A nanobody against a Clostridium helix-turn-helix protein

The surface covered by this nanobody was mostly helical, with tyrosine, methionine, alanine and leucine side chains lying among polar and charged ones. It belonged to a DNA-binding helix-turn-helix protein from Clostridium.

Target sequence: MEILTLGEKIKRRRKELDMTLKDLAADRITPGQISLVESGRSNPSMDLLEYLAGALKTSTEYLMESEETQAEKICMYYEQMAEAYILTEDYITAEKYIENAMFYAEKYNLEYRKAKNLHLRATIHKRKR

Starting nanobody sequence: QVKLQQSGGGLVQPGGSLRLSCAASESISSSSLMGWYRQAPGNQRELVATILSDGSTAYADSVKGRFTISRDNAKNTVYLQMNNLEPGDTAVYYCNLLRPFSPPEAEPYWGQGTQVTVSS

Every structure and effect on binding here was computed, making each a plausible guess and none a measurement. Residues were numbered sequentially along each chain, not by an antibody scheme. Each mutant was built from and compared with the baseline, the best design up to that point.

The first mutant was L33I/L98F/F101R. In the binder's CDR1 loop, Leu33 had rested against target Met81 and Ala84. In CDR3, Leu98 had met target Tyr77, Gln80 and Met81, while Phe101 had grazed Met1. Introduced together, the changes left predicted affinity about the same, and none was kept. Ile33 now met target Tyr77, Gln80 and Met81, and Phe98 met Met76, Tyr77 and Gln80. Both had shifted their contacts along the helix, perhaps trading one set for a comparable one.

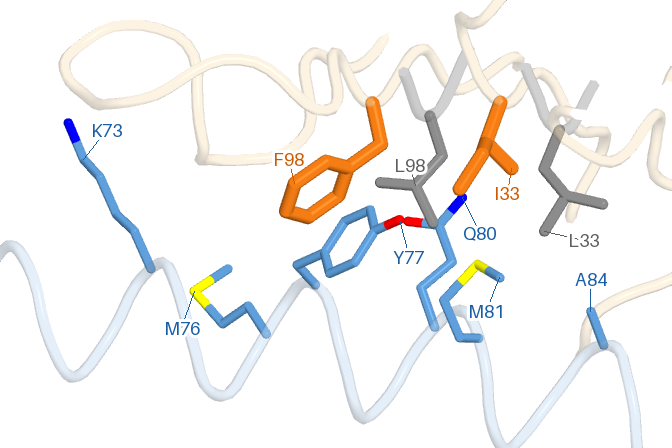
Binder changes L33I and L98F, with old side chains gray and new ones orange, beside target Met76, Tyr77, Gln80, Met81 and Ala84 in blue. Throughout, dashed lines are the polar contacts of just the one model drawn; the text follows the consensus of the predictions, so the two can differ.

A58S/L98Y/P104Y altered binder Ala58, which had lain against target Leu87 and Thr88, along with Leu98 on the helix and Pro104 on target Tyr62. This mutant's predicted affinity was far lower than the baseline's. It could not be placed reliably on the target, so no contacts explained the loss, and no single change could be blamed.

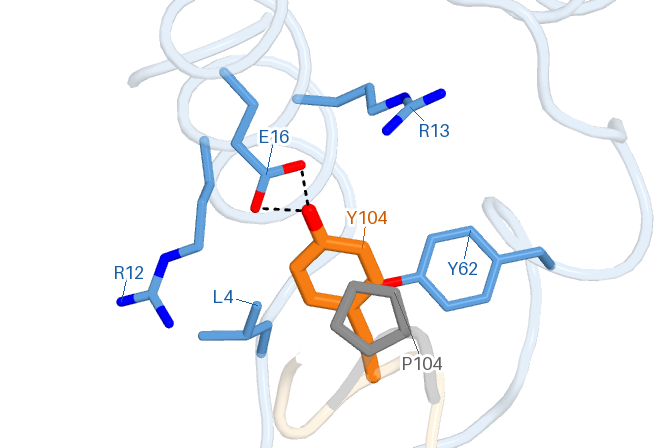
Binder change P104Y with target Leu4, Arg12, Arg13, Glu16 and Tyr62.

Y59W enlarged a CDR2 residue that had only brushed target Leu87. The computed consequence for complex formation was a loss. Trp59 made no better contact with Leu87, and the binder's framework residue Tyr37 lost its hydrogen bond to target Glu83. The larger ring may have disturbed how the binder sat without burying anything useful.

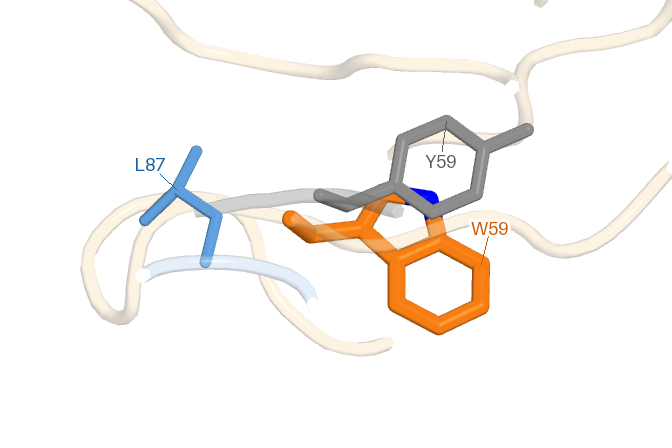
Binder change Y59W beside target Leu87.

A106T replaced a CDR3 alanine that had made glancing contact with target Tyr77. Introduced into the binder, it improved predicted affinity and became part of the baseline. Thr106 lightly touched target Met1, Lys73 and Tyr77. A somewhat larger, partly polar side chain may have suited this edge of the interface, although such faint contacts did not really explain the gain.

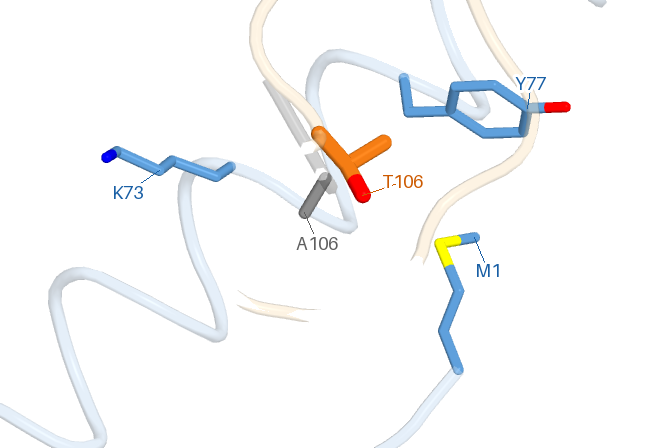
Binder change A106T with target Met1, Lys73 and Tyr77.

S32I changed a CDR1 serine that had hydrogen-bonded to target Tyr77 and leaned on Met81. Modelled affinity seemed about the same as the baseline's, so serine stayed. Ile32 retained the Met81 contact but had no hydroxyl for the hydrogen bond. Either that bond was worth little, as is common where water competes, or the added nonpolar surface made up for it.

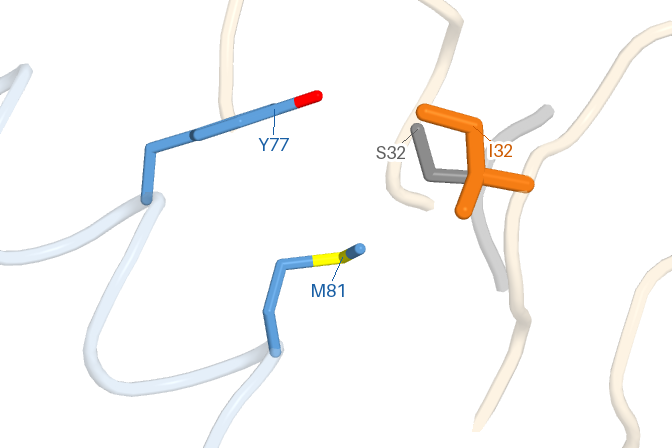
Binder change S32I with target Tyr77 and Met81.

P104S removed the CDR3 proline that had sat against target Tyr62. For predicted complex formation it made little difference, and it was not kept. Ser104 only skimmed Tyr62, and binder Phe101 lost contact with target Ile74. Neither the proline's rigidity nor its close contact with the tyrosine appeared essential.

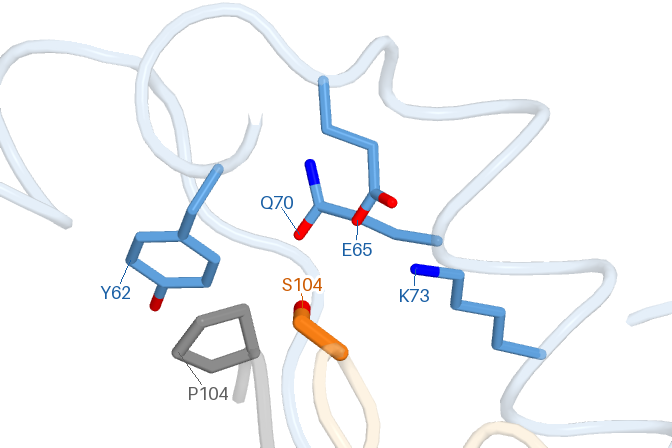
Binder change P104S with target Tyr62, Glu65, Gln70 and Lys73.

S53P put proline in place of a CDR2 serine that had no consistent contact with the target. With it in the binder, predicted affinity improved, and the change was carried forward. Pro53 lay just within reach of target Met81 and Tyr85. Elsewhere, binder Leu33 gained contact with target Gln80, and binder Phe101 with target Lys73 and Tyr77. Because proline restricts the backbone, it may have held CDR2 in a shape that seated the other loops better.

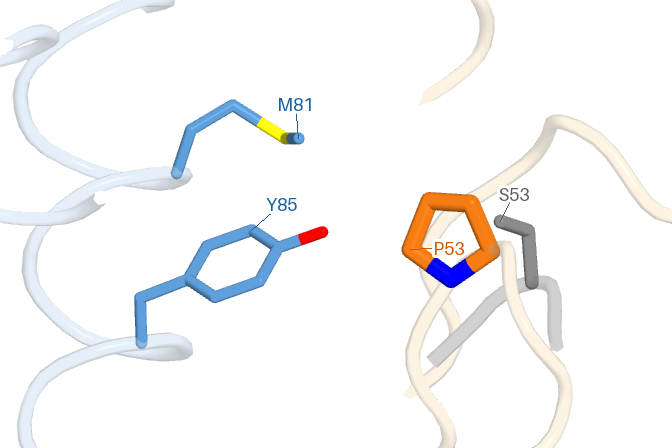
Binder change S53P with target Met81 and Tyr85.

P53Y exchanged that proline, with its light touch on target Met81 and Tyr85, for tyrosine. Compared with the baseline's, the mutant's computed affinity was lower. Tyr53 grazed only Tyr85. Binder Tyr37 gained a hydrogen bond to target Glu83, but binder Leu33 and Leu52 came away from Gln80 and Tyr85, respectively. The aromatic ring apparently offered little in return for the lost backbone restraint.

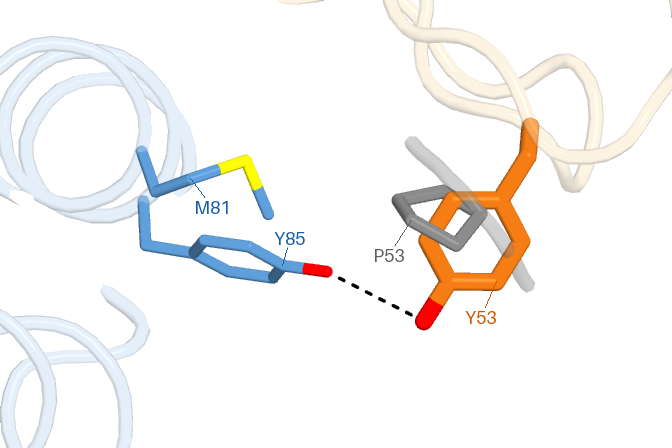
Binder change P53Y with target Met81 and Tyr85.

L33N placed an amide where the binder's leucine had covered target Gln80, Met81 and Ala84. The predicted result was a loss of binding. Asn33 held on to Met81 alone, and new contacts from binder Pro100, Pro103 and Thr106 to target Tyr77, Leu4 and Tyr62, respectively, did not compensate. Asparagine is close to leucine in shape, so the likely problem was a polar group facing the nonpolar side chains of methionine and alanine.

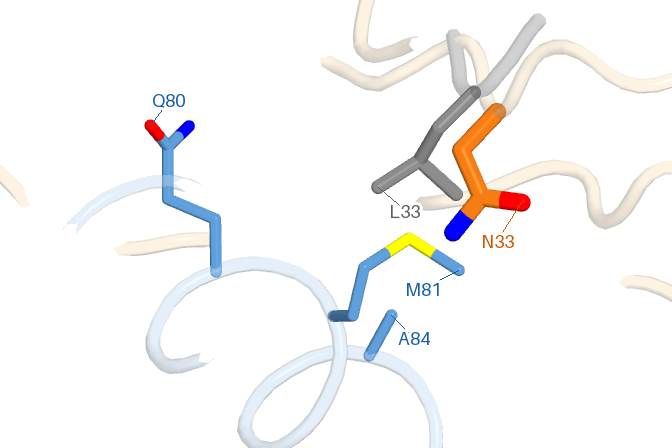
Binder change L33N with target Gln80, Met81 and Ala84.

L52I/P104L/T106R spanned CDR2 and CDR3. Binder Leu52 had lain across target Ala84, Tyr85 and Thr88, Pro104 had rested on Tyr62, and Thr106 had brushed Lys73. Introduced together, the changes improved predicted affinity, and all three entered the baseline. Ile52 kept the leucine's partners, Leu104 reached target Thr58, and Arg106 lay against target Tyr62 and Glu65, forming a salt bridge with the latter. Binder Pro53 also settled onto target Tyr85. The new charge pair was an attractive explanation, but no mutant separated it from the other changes.

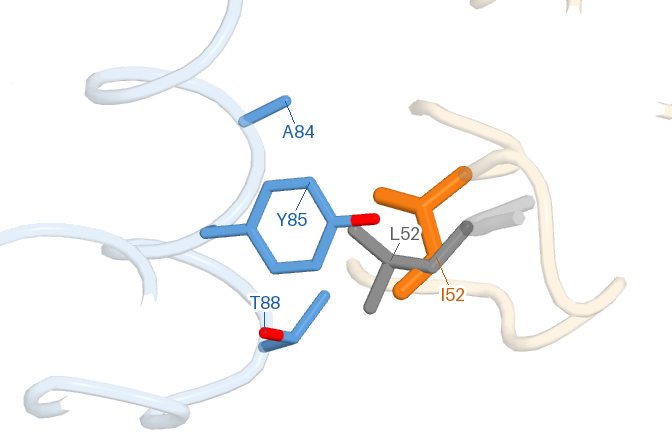
Binder change L52I with target Ala84, Tyr85 and Thr88.

T50N/I52M/Y59M lay entirely in CDR2, where Thr50 had contacted target Ala84, Ile52 had covered Ala84, Tyr85 and Thr88, and Tyr59 had skimmed Leu87. Modelled affinity came out lower than the baseline's. Each new side chain kept its predecessor's partners, and binder Asp61 gained a salt bridge to target Arg127. However, binder Leu33 lost target Gln80 and Pro53 lost Tyr85, suggesting a poorer fit along the helix that an extra salt bridge could not repay.

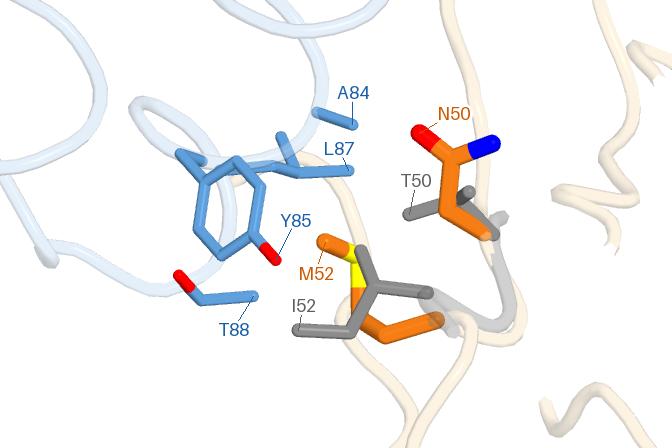
Binder changes T50N and I52M with target Ala84, Tyr85, Leu87 and Thr88.

R99H altered a CDR3 arginine in marginal contact with target Tyr77. It had no clear consequence for predicted binding, and the baseline stood. His99 was just as marginal. Binder Leu47 picked up target Glu83 and Ala84, while Ile52 lost Ala84 and Pro53 lost Tyr85, shifts that may have roughly cancelled.

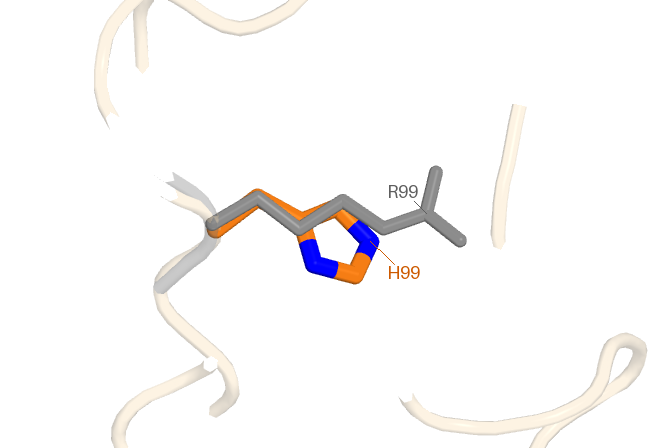
Binder change R99H, with no target residue near enough to be drawn.

T50I replaced the binder threonine facing target Ala84 with a larger, wholly nonpolar side chain. Once it was introduced, predicted affinity was severely compromised. Ile50 reached target Leu87 as well as Ala84, but binder Leu33 lost target Gln80 and Met81, and Ile52 lost Ala84. The extra bulk probably propped its neighbours away from the helix, so that one residue gained contact at the expense of the wider interface.

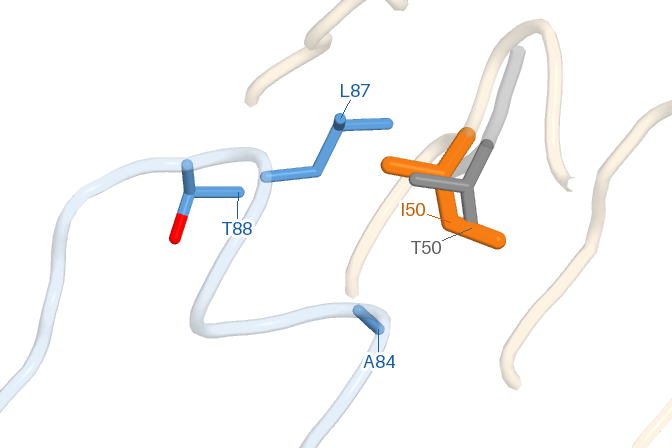
Binder change T50I with target Ala84, Leu87 and Thr88.

P53H/L104I/P108L changed binder Pro53, by then resting on target Met81 and Tyr85, together with Leu104 on Thr58 and Pro108 at the fringe of Gln80. Against the baseline, computed affinity was far lower. His53 hydrogen-bonded to target Tyr85, Ile104 only grazed Arg13 and Tyr62, and Leu108 spread over Met76, Tyr77 and Gln80. Binder Leu33 moved from target Gln80 and Ala84 toward Tyr85, and binder Tyr37 switched its hydrogen bond from Gln80 to Glu83. Removing two prolines may have let the binder slip, though each change's share remained unknown.

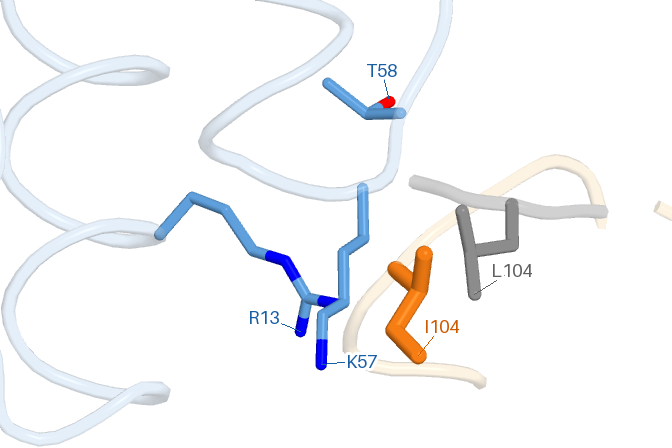
Binder change L104I with target Arg13, Lys57 and Thr58.

P53W set tryptophan where the binder's proline had met target Met81 and Tyr85. The expected effect on complex formation was a loss. Trp53 hydrogen-bonded to Tyr85 and binder Leu47 gained target Glu83 and Ala84, but Leu33 lost Gln80 and Ile52 lost Ala84. As with tyrosine, a large ring seemed a poor substitute for compact, rigid proline, even when it supplied a hydrogen bond.

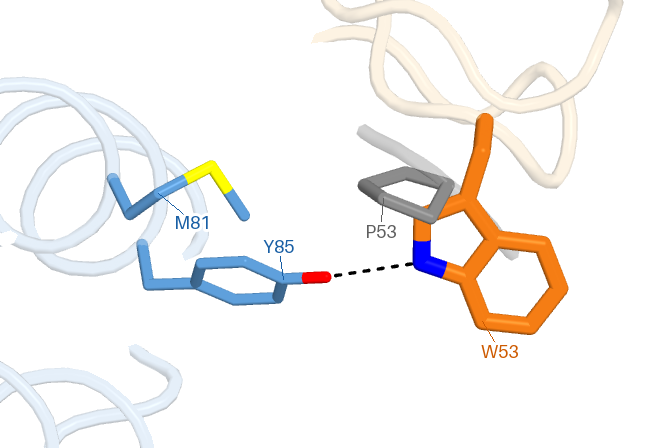
Binder change P53W with target Met81 and Tyr85.

L98F enlarged the CDR3 leucine that had nestled among target Tyr77, Gln80 and Met81. Introduced alone, it sharply reduced predicted affinity. Phe98 exchanged Met81 for Met76, and despite some new contacts elsewhere, binder Leu33, Ile52 and Pro53 lost target Ala84, Thr88 and Tyr85, respectively. The ring probably shifted the binder along the helix. The first mutant had tolerated this same change, perhaps because L33I or F101R compensated, or because that earlier design sat differently.

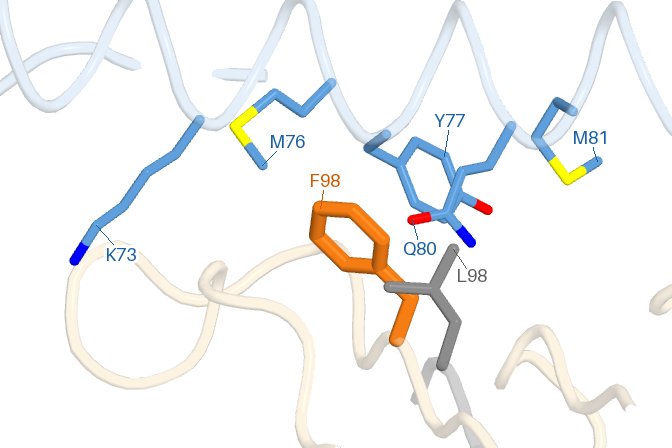
Binder change L98F with target Lys73, Met76, Tyr77, Gln80 and Met81.

The best design overall was therefore the tenth mutant, which differed from the start by L52I/S53P/P104L/A106R. It was predicted to bind far better than the starting nanobody, and its interface was modelled with confidence.

Final sequence: QVKLQQSGGGLVQPGGSLRLSCAASESISSSSLMGWYRQAPGNQRELVATIIPDGSTAYADSVKGRFTISRDNAKNTVYLQMNNLEPGDTAVYYCNLLRPFSPLEREPYWGQGTQVTVSS

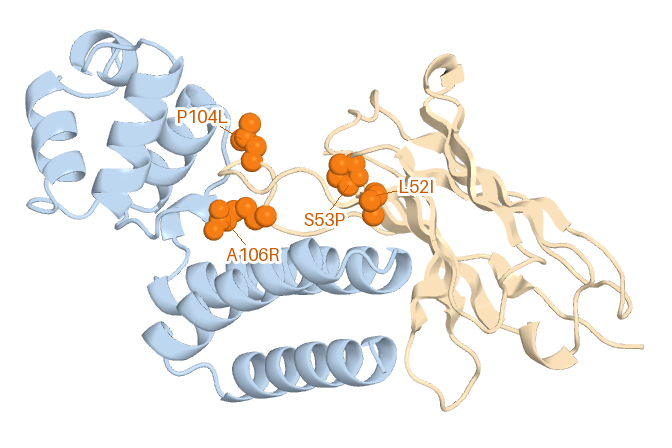
The whole final complex, with the target pale blue, the binder pale orange and the side chains that differ from the start as orange spheres.

The predictions favored a close, mostly nonpolar fit along the target helix from Tyr77 to Thr88. Binder Leu33, Ile52 and Leu98 carried it with medium-sized aliphatic side chains, supported by Leu47 and Ala58 near target Leu87 and by hydrogen bonds from binder Tyr37 and Asn96 to target Gln80. A small threonine was preferred at position 50, opposite target Ala84, and proline at 53. In the favored CDR3, Phe101 lay against target Lys73, Ile74 and Tyr77, while Arg106 and Glu107 paired with the opposite charges of target Glu65 and Lys73, though their separate worth was not established.

Binder positions 32, 99 and 104 each tolerated a single replacement. The predictions argued against a polar side chain at 33, extra bulk at 50, aromatic rings at 53, tryptophan at 59 and an unaccompanied phenylalanine at 98. Above all, they tended to disfavor changes that won a local contact while loosening the hold of binder residues 33, 52 and 53 on the target helix.